The site considered here on BamD, a bacterial outer membrane protein assembly factor, poses a problem of mixed chemistry. Its helices set aliphatic and aromatic side chains among arginines and glutamates, so a binder has to cover nonpolar surface while leaving the charges paired or solvated.

The target sequence is: MWGRAHQDQQLPKDERHSQEQRKRFLKRMAPLLYAGLVGLSLLLTTLAAPQGNVSRGPLLDPRSPELERAARHDLEVARFYIKRKKWKAAEGRLQAIVRDHPAFSRIAEVYFLLGEVYRHTGRRDLAIELYSRVIEEFPTHEFAEQARERLRSMGASPTKGGA

The binder is a 123-residue nanobody, which starts as: QVQLQESGGGLVQAGGSLRLSCTTSGRTLRIATMSWFRQAPGEEREFVGAINIIFDETDYADSVKGRFTISRDNAKNTFYLQMNSLKTEDTAVYYCAASRRAGGYSPEEYDYWGQGTQVTVSS

This is the structural model for those sequences.
Amino acid sequence: MWGRAHQDQQLPKDERHSQEQRKRFLKRMAPLLYAGLVGLSLLLTTLAAPQGNVSRGPLLDPRSPELERAARHDLEVARFYIKRKKWKAAEGRLQAIVRDHPAFSRIAEVYFLLGEVYRHTGRRDLAIELYSRVIEEFPTHEFAEQARERLRSMGASPTKGGA
Amino acid sequence: QVQLQESGGGLVQAGGSLRLSCTTSGRTLRIATMSWFRQAPGEEREFVGAINIIFDETDYADSVKGRFTISRDNAKNTFYLQMNSLKTEDTAVYYCAASRRAGGYSPEEYDYWGQGTQVTVSS
Repeated sequence: MWGRAHQDQQLPKDERHSQEQRKRFLKRMAPLLYAGLVGLSLLLTTLAAPQGNVSRGPLLDPRSPELERAARHDLEVARFYIKRKKWKAAEGRLQAIVRDHPAFSRIAEVYFLLGEVYRHTGRRDLAIELYSRVIEEFPTHEFAEQARERLRSMGASPTKGGA
Repeated sequence: QVQLQESGGGLVQAGGSLRLSCTTSGRTLRIATMSWFRQAPGEEREFVGAINIIFDETDYADSVKGRFTISRDNAKNTFYLQMNSLKTEDTAVYYCAASRRAGGYSPEEYDYWGQGTQVTVSS
């Protein structure tokens, strides 16, 4: 409504929308939207984005070998930080994976580890939420089993979404 | 699947405070973003603020930064909008909205909506 006219027309060069998108917190707050769509796109083929504005988004080729390697690297860094009890550093890396790589092949592990970071930093409700998401979205995964065990050890049950 | 109910609206003097509540029910595990929008007569719905539930991070429209705060109480399935230092320009119907995805600044990005609660700020 305030500057509402410019959103869609100045996209290709420097991405006048890119500048706005760079400032938009909602892109940084949009982690899970792309997991389903992005997994489907990867099945079609690995195609790197040809244009600058799309090459930054996860929408075009969500599981390209380059994106998988980048996400895997961030995950290994996060695991290193967890071993050293550097919880905030691990958190930053895990959150970045959720934001930038929602289709990452090991996303279930990322959610579980983020739950672990929240548990170790006193954020019990967030930890329960992350464990519950792993259980609901990946019910047969080994990390769902671990999430169930964590909830039991905390004296908690999976969140049922208001049922 | 998700139902949203706002409460807490009313008449308040400029400079005053008001807290809106948004009670959620249904299958809320799929919700990634909760937000508040507002609509003054003759205007389009305007983004007020949002919280990403996975990261526990908030974002606000520039016009309300420093005056409005979003918080939540998971035990009550309730999200709040604390509105301080209210101005007559804040007069609007306030809507709670929820998205299974990252919601944007645009109403079209939100899957679930409450019915709205009127806030009127008198001078």

Numbering runs sequentially along each chain and follows no antibody scheme. Structures and effects alike come from a computational model of the interface, not from measurement.

At the outset, the binder's CDR1 lies along target R133 and E136. In CDR2, I54 rests against target L130 and R133, and F55 against target Q95, V98 and R99.

With the starting design as the baseline, I54G+A102V sharply lowers predicted affinity. Glycine removes the side chain that covers target L130 and R133, while valine enlarges a CDR3 residue that only grazes target P31. The mutant cannot be placed reliably on the target. Lost packing is a plausible cause, but this pair alone cannot assign the blame.

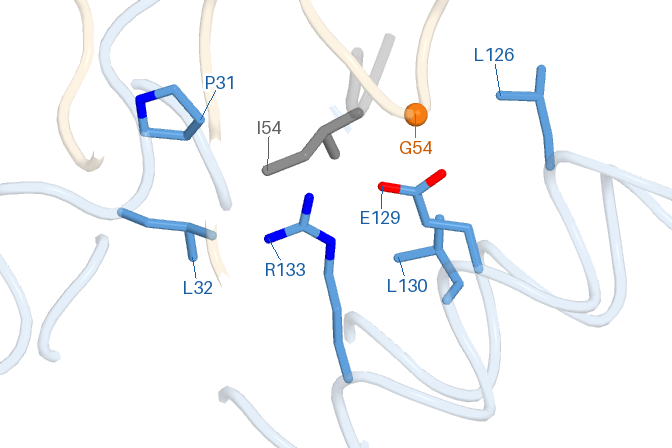
I54G, laid onto the earlier pose, near target L130 and R133, with the old side chain gray, the new one orange and target residues blue. These views use one predicted model apiece and draw its polar contacts as dashes; the text follows the consensus of the predictions, so the two can differ.

The G104K mutant's modelled grip on the target is far tighter than before. Neither glycine nor lysine makes a persistent contact from this CDR3 position, so direct contacts do not explain the gain, though the binder does shift. This mutant becomes the current lead.

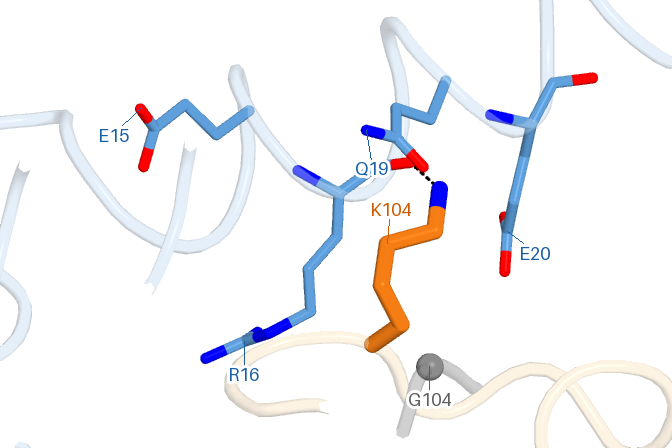
G104K with target E15, R16, Q19 and E20, the old binder laid onto the new pose.

For G103A, the prediction is a neutral change. The CDR3 glycine brushes target R99, and alanine gives up that touch as the pose adjusts, which suggests it is worth little. The lead keeps glycine.

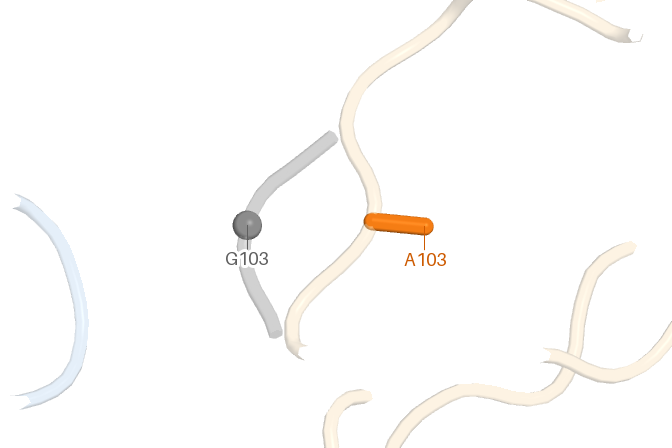
G103A, with no target residue near enough to draw.

What R30H+K104M does to predicted binding is weaken it. In the current lead, binder R30 lies against target E137. Histidine keeps that contact and adds hydrogen bonds to target E136 and, through its backbone, R133. Methionine, like lysine, finds no steady partner. Losing the helpful lysine may outweigh the new bonds, but the two effects are not separated.

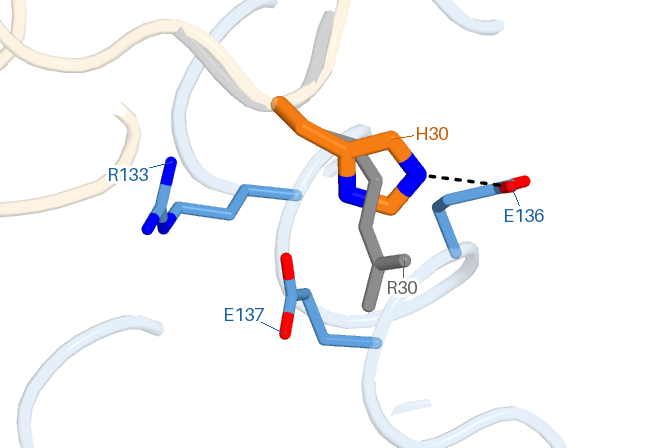
R30H beside target R133, E136 and E137.

Relative to the current lead, I54Q+D59L lowers computed affinity. Glutamine preserves the backbone hydrogen bond to target Y118 and the contact with R133, but loses L130. Binder position 59, also in CDR2, has no lasting contact before or after. A polar amide probably suits the target leucine poorly, and the shifted pose also brings binder K104 near the like charge of target R99.

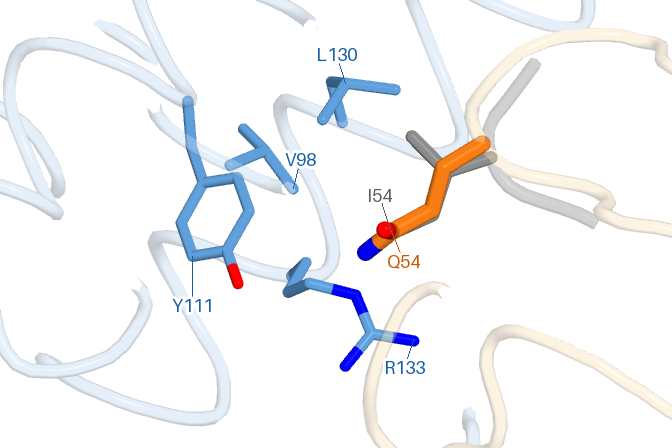
I54Q among target V98, Y111, L130 and R133.

The I53N+F55S mutant's grip is predicted to be far looser, and no dependable pose emerges. In the lead, binder I53 leans on target E129, while F55 covers target Q95, V98 and R99. Two smaller, polar side chains presumably strip CDR2 of much of its packing surface, though their shares of the loss are unknown.

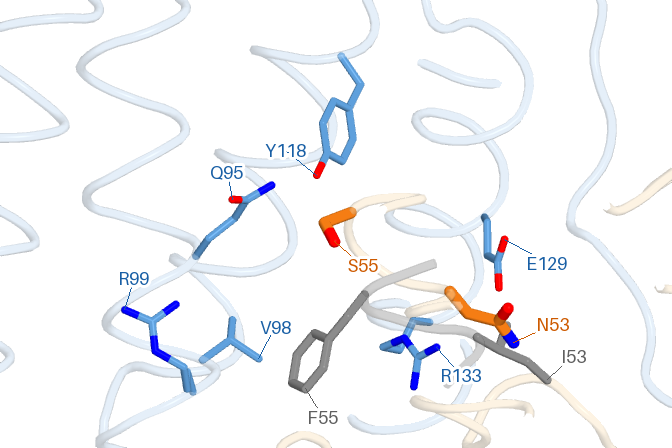
I53N+F55S with target Q95, V98, R99 and E129.

D56W comes out as a predicted setback. The CDR2 aspartate sits against target L126, and tryptophan extends this to D125. As the binder moves, its T24 meets target A163 and its F55 meets target L114. These added contacts do not account for the loss, so touching more of the target is no guarantee of a better design.

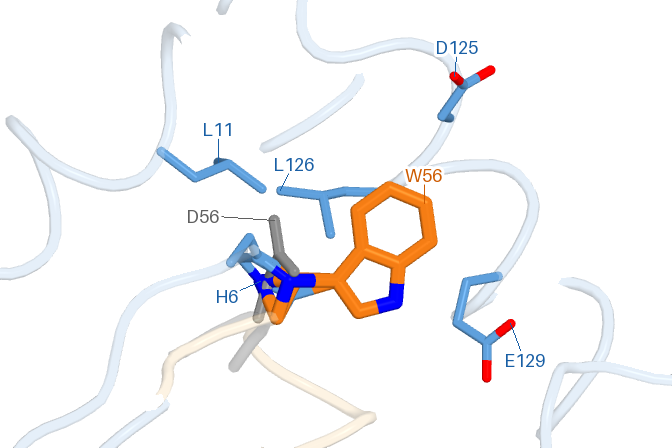
D56W near target D125, L126 and E129.

D59S leaves modelled binding about as it is. Neither side chain steadily engages the target, so the charge seems dispensable. That tolerance hints that I54Q is the costly half of I54Q+D59L, although serine is an imperfect stand-in for leucine. The lead is unchanged.

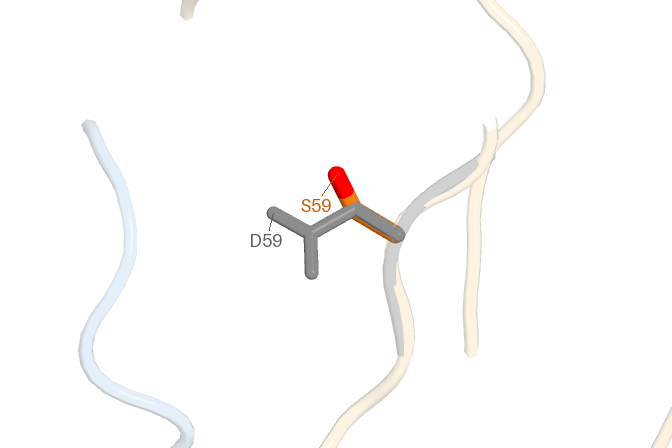
D59S, with no target residue within drawing range.

Against the current lead, I53L+A102V raises predicted affinity. Leucine trades isoleucine's packing on target E129 for glancing contacts with L126 and E129. Meanwhile, valine settles onto target V98 and R99, which alanine scarcely reaches. Its extra methyl groups plausibly extend the nonpolar patch formed by binder F55, though neither mutation is tested alone. Both join G104K in the lead, and the result points toward glycine as the trouble in I54G+A102V.

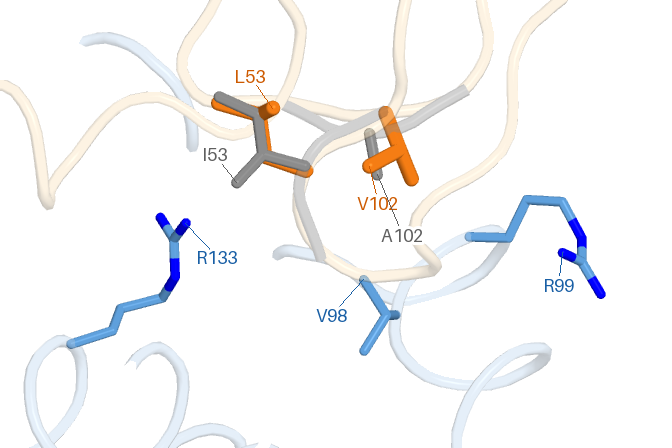
I53L+A102V with target V98, R99 and R133.

The I31E mutant's expected hold on the target is looser than the lead's. This CDR1 position hydrogen-bonds to target R133 through its backbone either way, and glutamate forms no salt bridge with that arginine. The contacts leave the loss unexplained, although an unpaired charge near the interface could carry a desolvation cost.

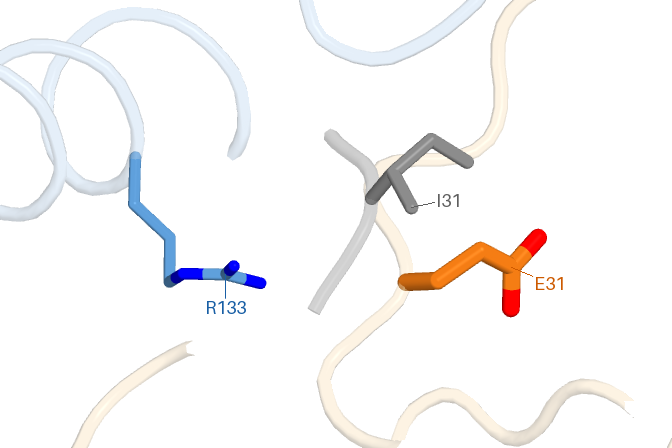
I31E beside target R133.

For F55P, the computed result is a large setback, with no trustworthy placement of the binder. Proline removes the aromatic ring from target Q95, V98 and R99, and it also restricts the backbone. Lost packing and a distorted CDR2 could both contribute.

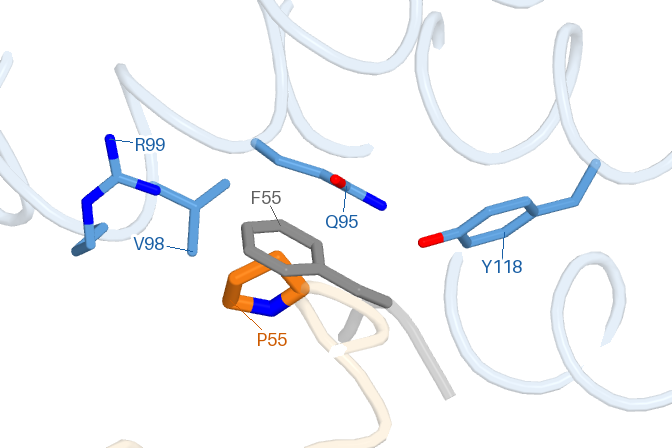
F55P with target Q95, V98, R99 and Y118.

What I54Y+R100H does to modelled binding is weaken it greatly. In the current lead, binder I54 nestles against target Y111 and R133. Tyrosine retains the backbone bond to target Y118 and adds a hydrogen bond to R133, but loses Y111, while binder V102 slips off target V98. Binder position 100, in CDR3, makes no stable contact with either residue. The ring may be too bulky here, though a cost from R100H cannot be excluded.

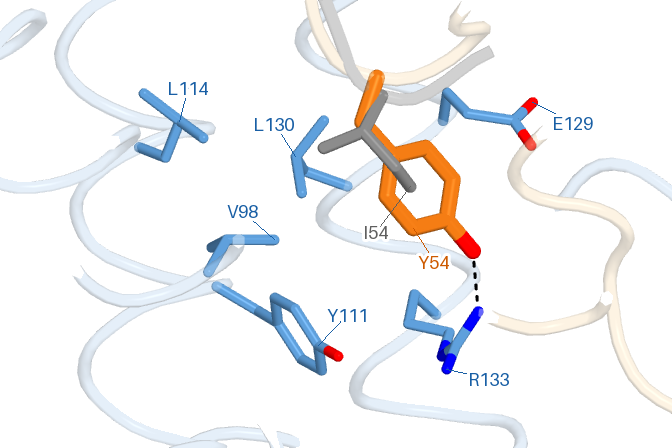
I54Y among target V98, Y111, L114, L130 and R133.

Taking the current lead as the baseline, V102Y steeply lowers predicted affinity. Valine touches both target V98 and R99, whereas tyrosine keeps only R99 and the binder adopts a different pose. The likely reading is that this spot accommodates a small aliphatic group but not a large ring.

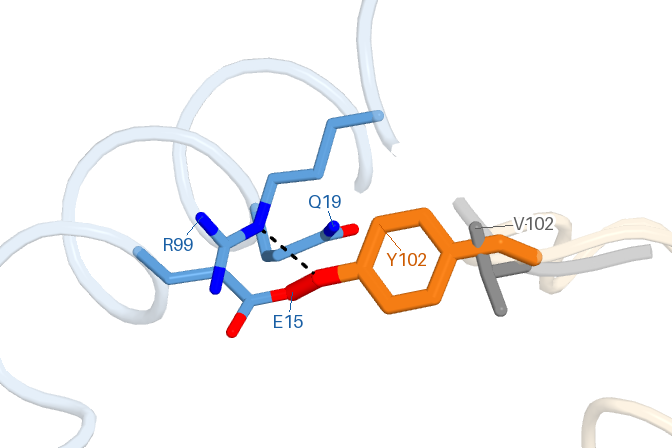
V102Y near target E15, Q19 and R99.

The Y112D mutant's computed grip is tighter than before. This CDR3 position has no consistent target contact as tyrosine or aspartate, but the pose shifts and binder R30 regains its packing against target E137. The benefit therefore appears indirect. Y112D is carried into the lead.

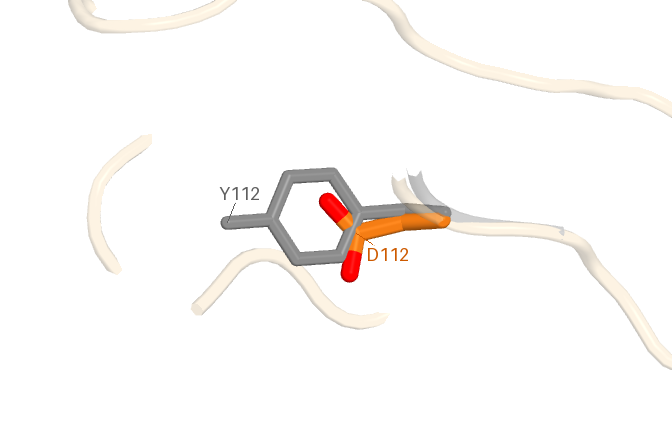
Y112D, with no target residue close enough to show.

F55Y amounts to a setback in the prediction. Tyrosine stays against target Q95 and hydrogen-bonds to its backbone, but lets go of V98 and R99. Binder I54 picks up target V98, apparently without making up the difference. Satisfying the added hydroxyl may draw the ring away from its nonpolar seat.

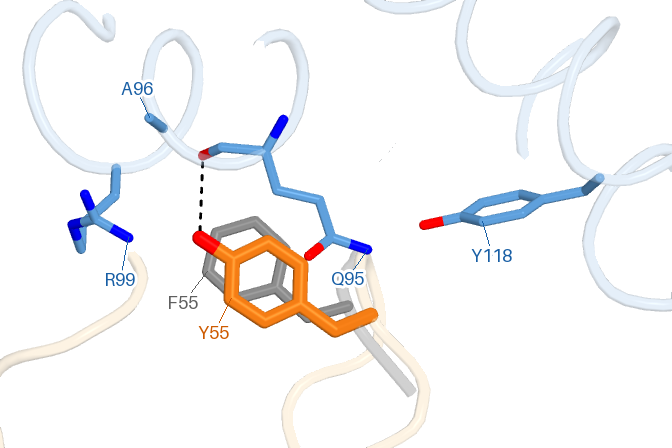
F55Y with target Q95, A96, R99 and Y118.

F55H is expected to weaken binding. Of phenylalanine's partners on the target, histidine keeps Q95 and loses V98 and R99, with binder I54 again moving onto V98. Since this smaller, more polar ring also falls short, aromatic character alone seems insufficient.

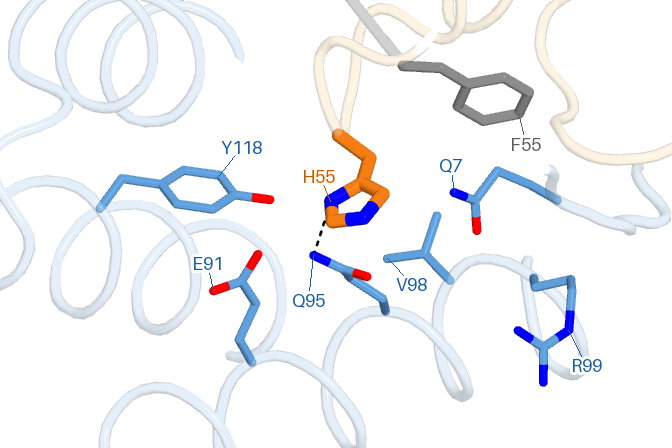
F55H with target Q95, V98 and R99.

The best design overall is I53L+A102V+G104K+Y112D, predicted to bind far better than the start, with a confidently modelled interface.

Its sequence is: QVQLQESGGGLVQAGGSLRLSCTTSGRTLRIATMSWFRQAPGEEREFVGAINLIFDETDYADSVKGRFTISRDNAKNTFYLQMNSLKTEDTAVYYCAASRRVGKYSPEEYDDWGQGTQVTVSS

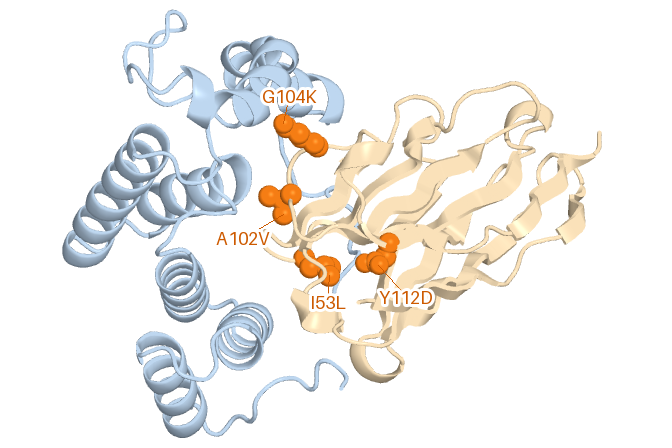
The final complex, with the target pale blue, the binder pale orange and the side chains that differ from the start as orange spheres.

The predictions favor a closely fitted hydrophobic center. On the binder, that means phenylalanine at 55 over target Q95, V98 and R99, isoleucine at 54 against target Y111 and R133, and valine at 102 on target V98 and R99, tested successfully together with leucine at 53.

Around that center, the favored design makes polar contacts. The backbones of binder L29 and I31 bond to target R133, and those of binder T28 and I54 to target G161 and Y118, respectively. Binder R30 pairs with target E137, and framework R72 and N74 engage target E129. The predictions also prefer lysine at binder 104 and aspartate at 112, although neither steadily touches the target.

They disfavor polar residues or proline at binder 55, bulky rings at 56 and 102, and glutamate at 31. On the evidence of paired mutations, they also argue against shrinking I54, enlarging it or making it polar. Above all, they discourage trading snug nonpolar packing for an extra hydrogen bond.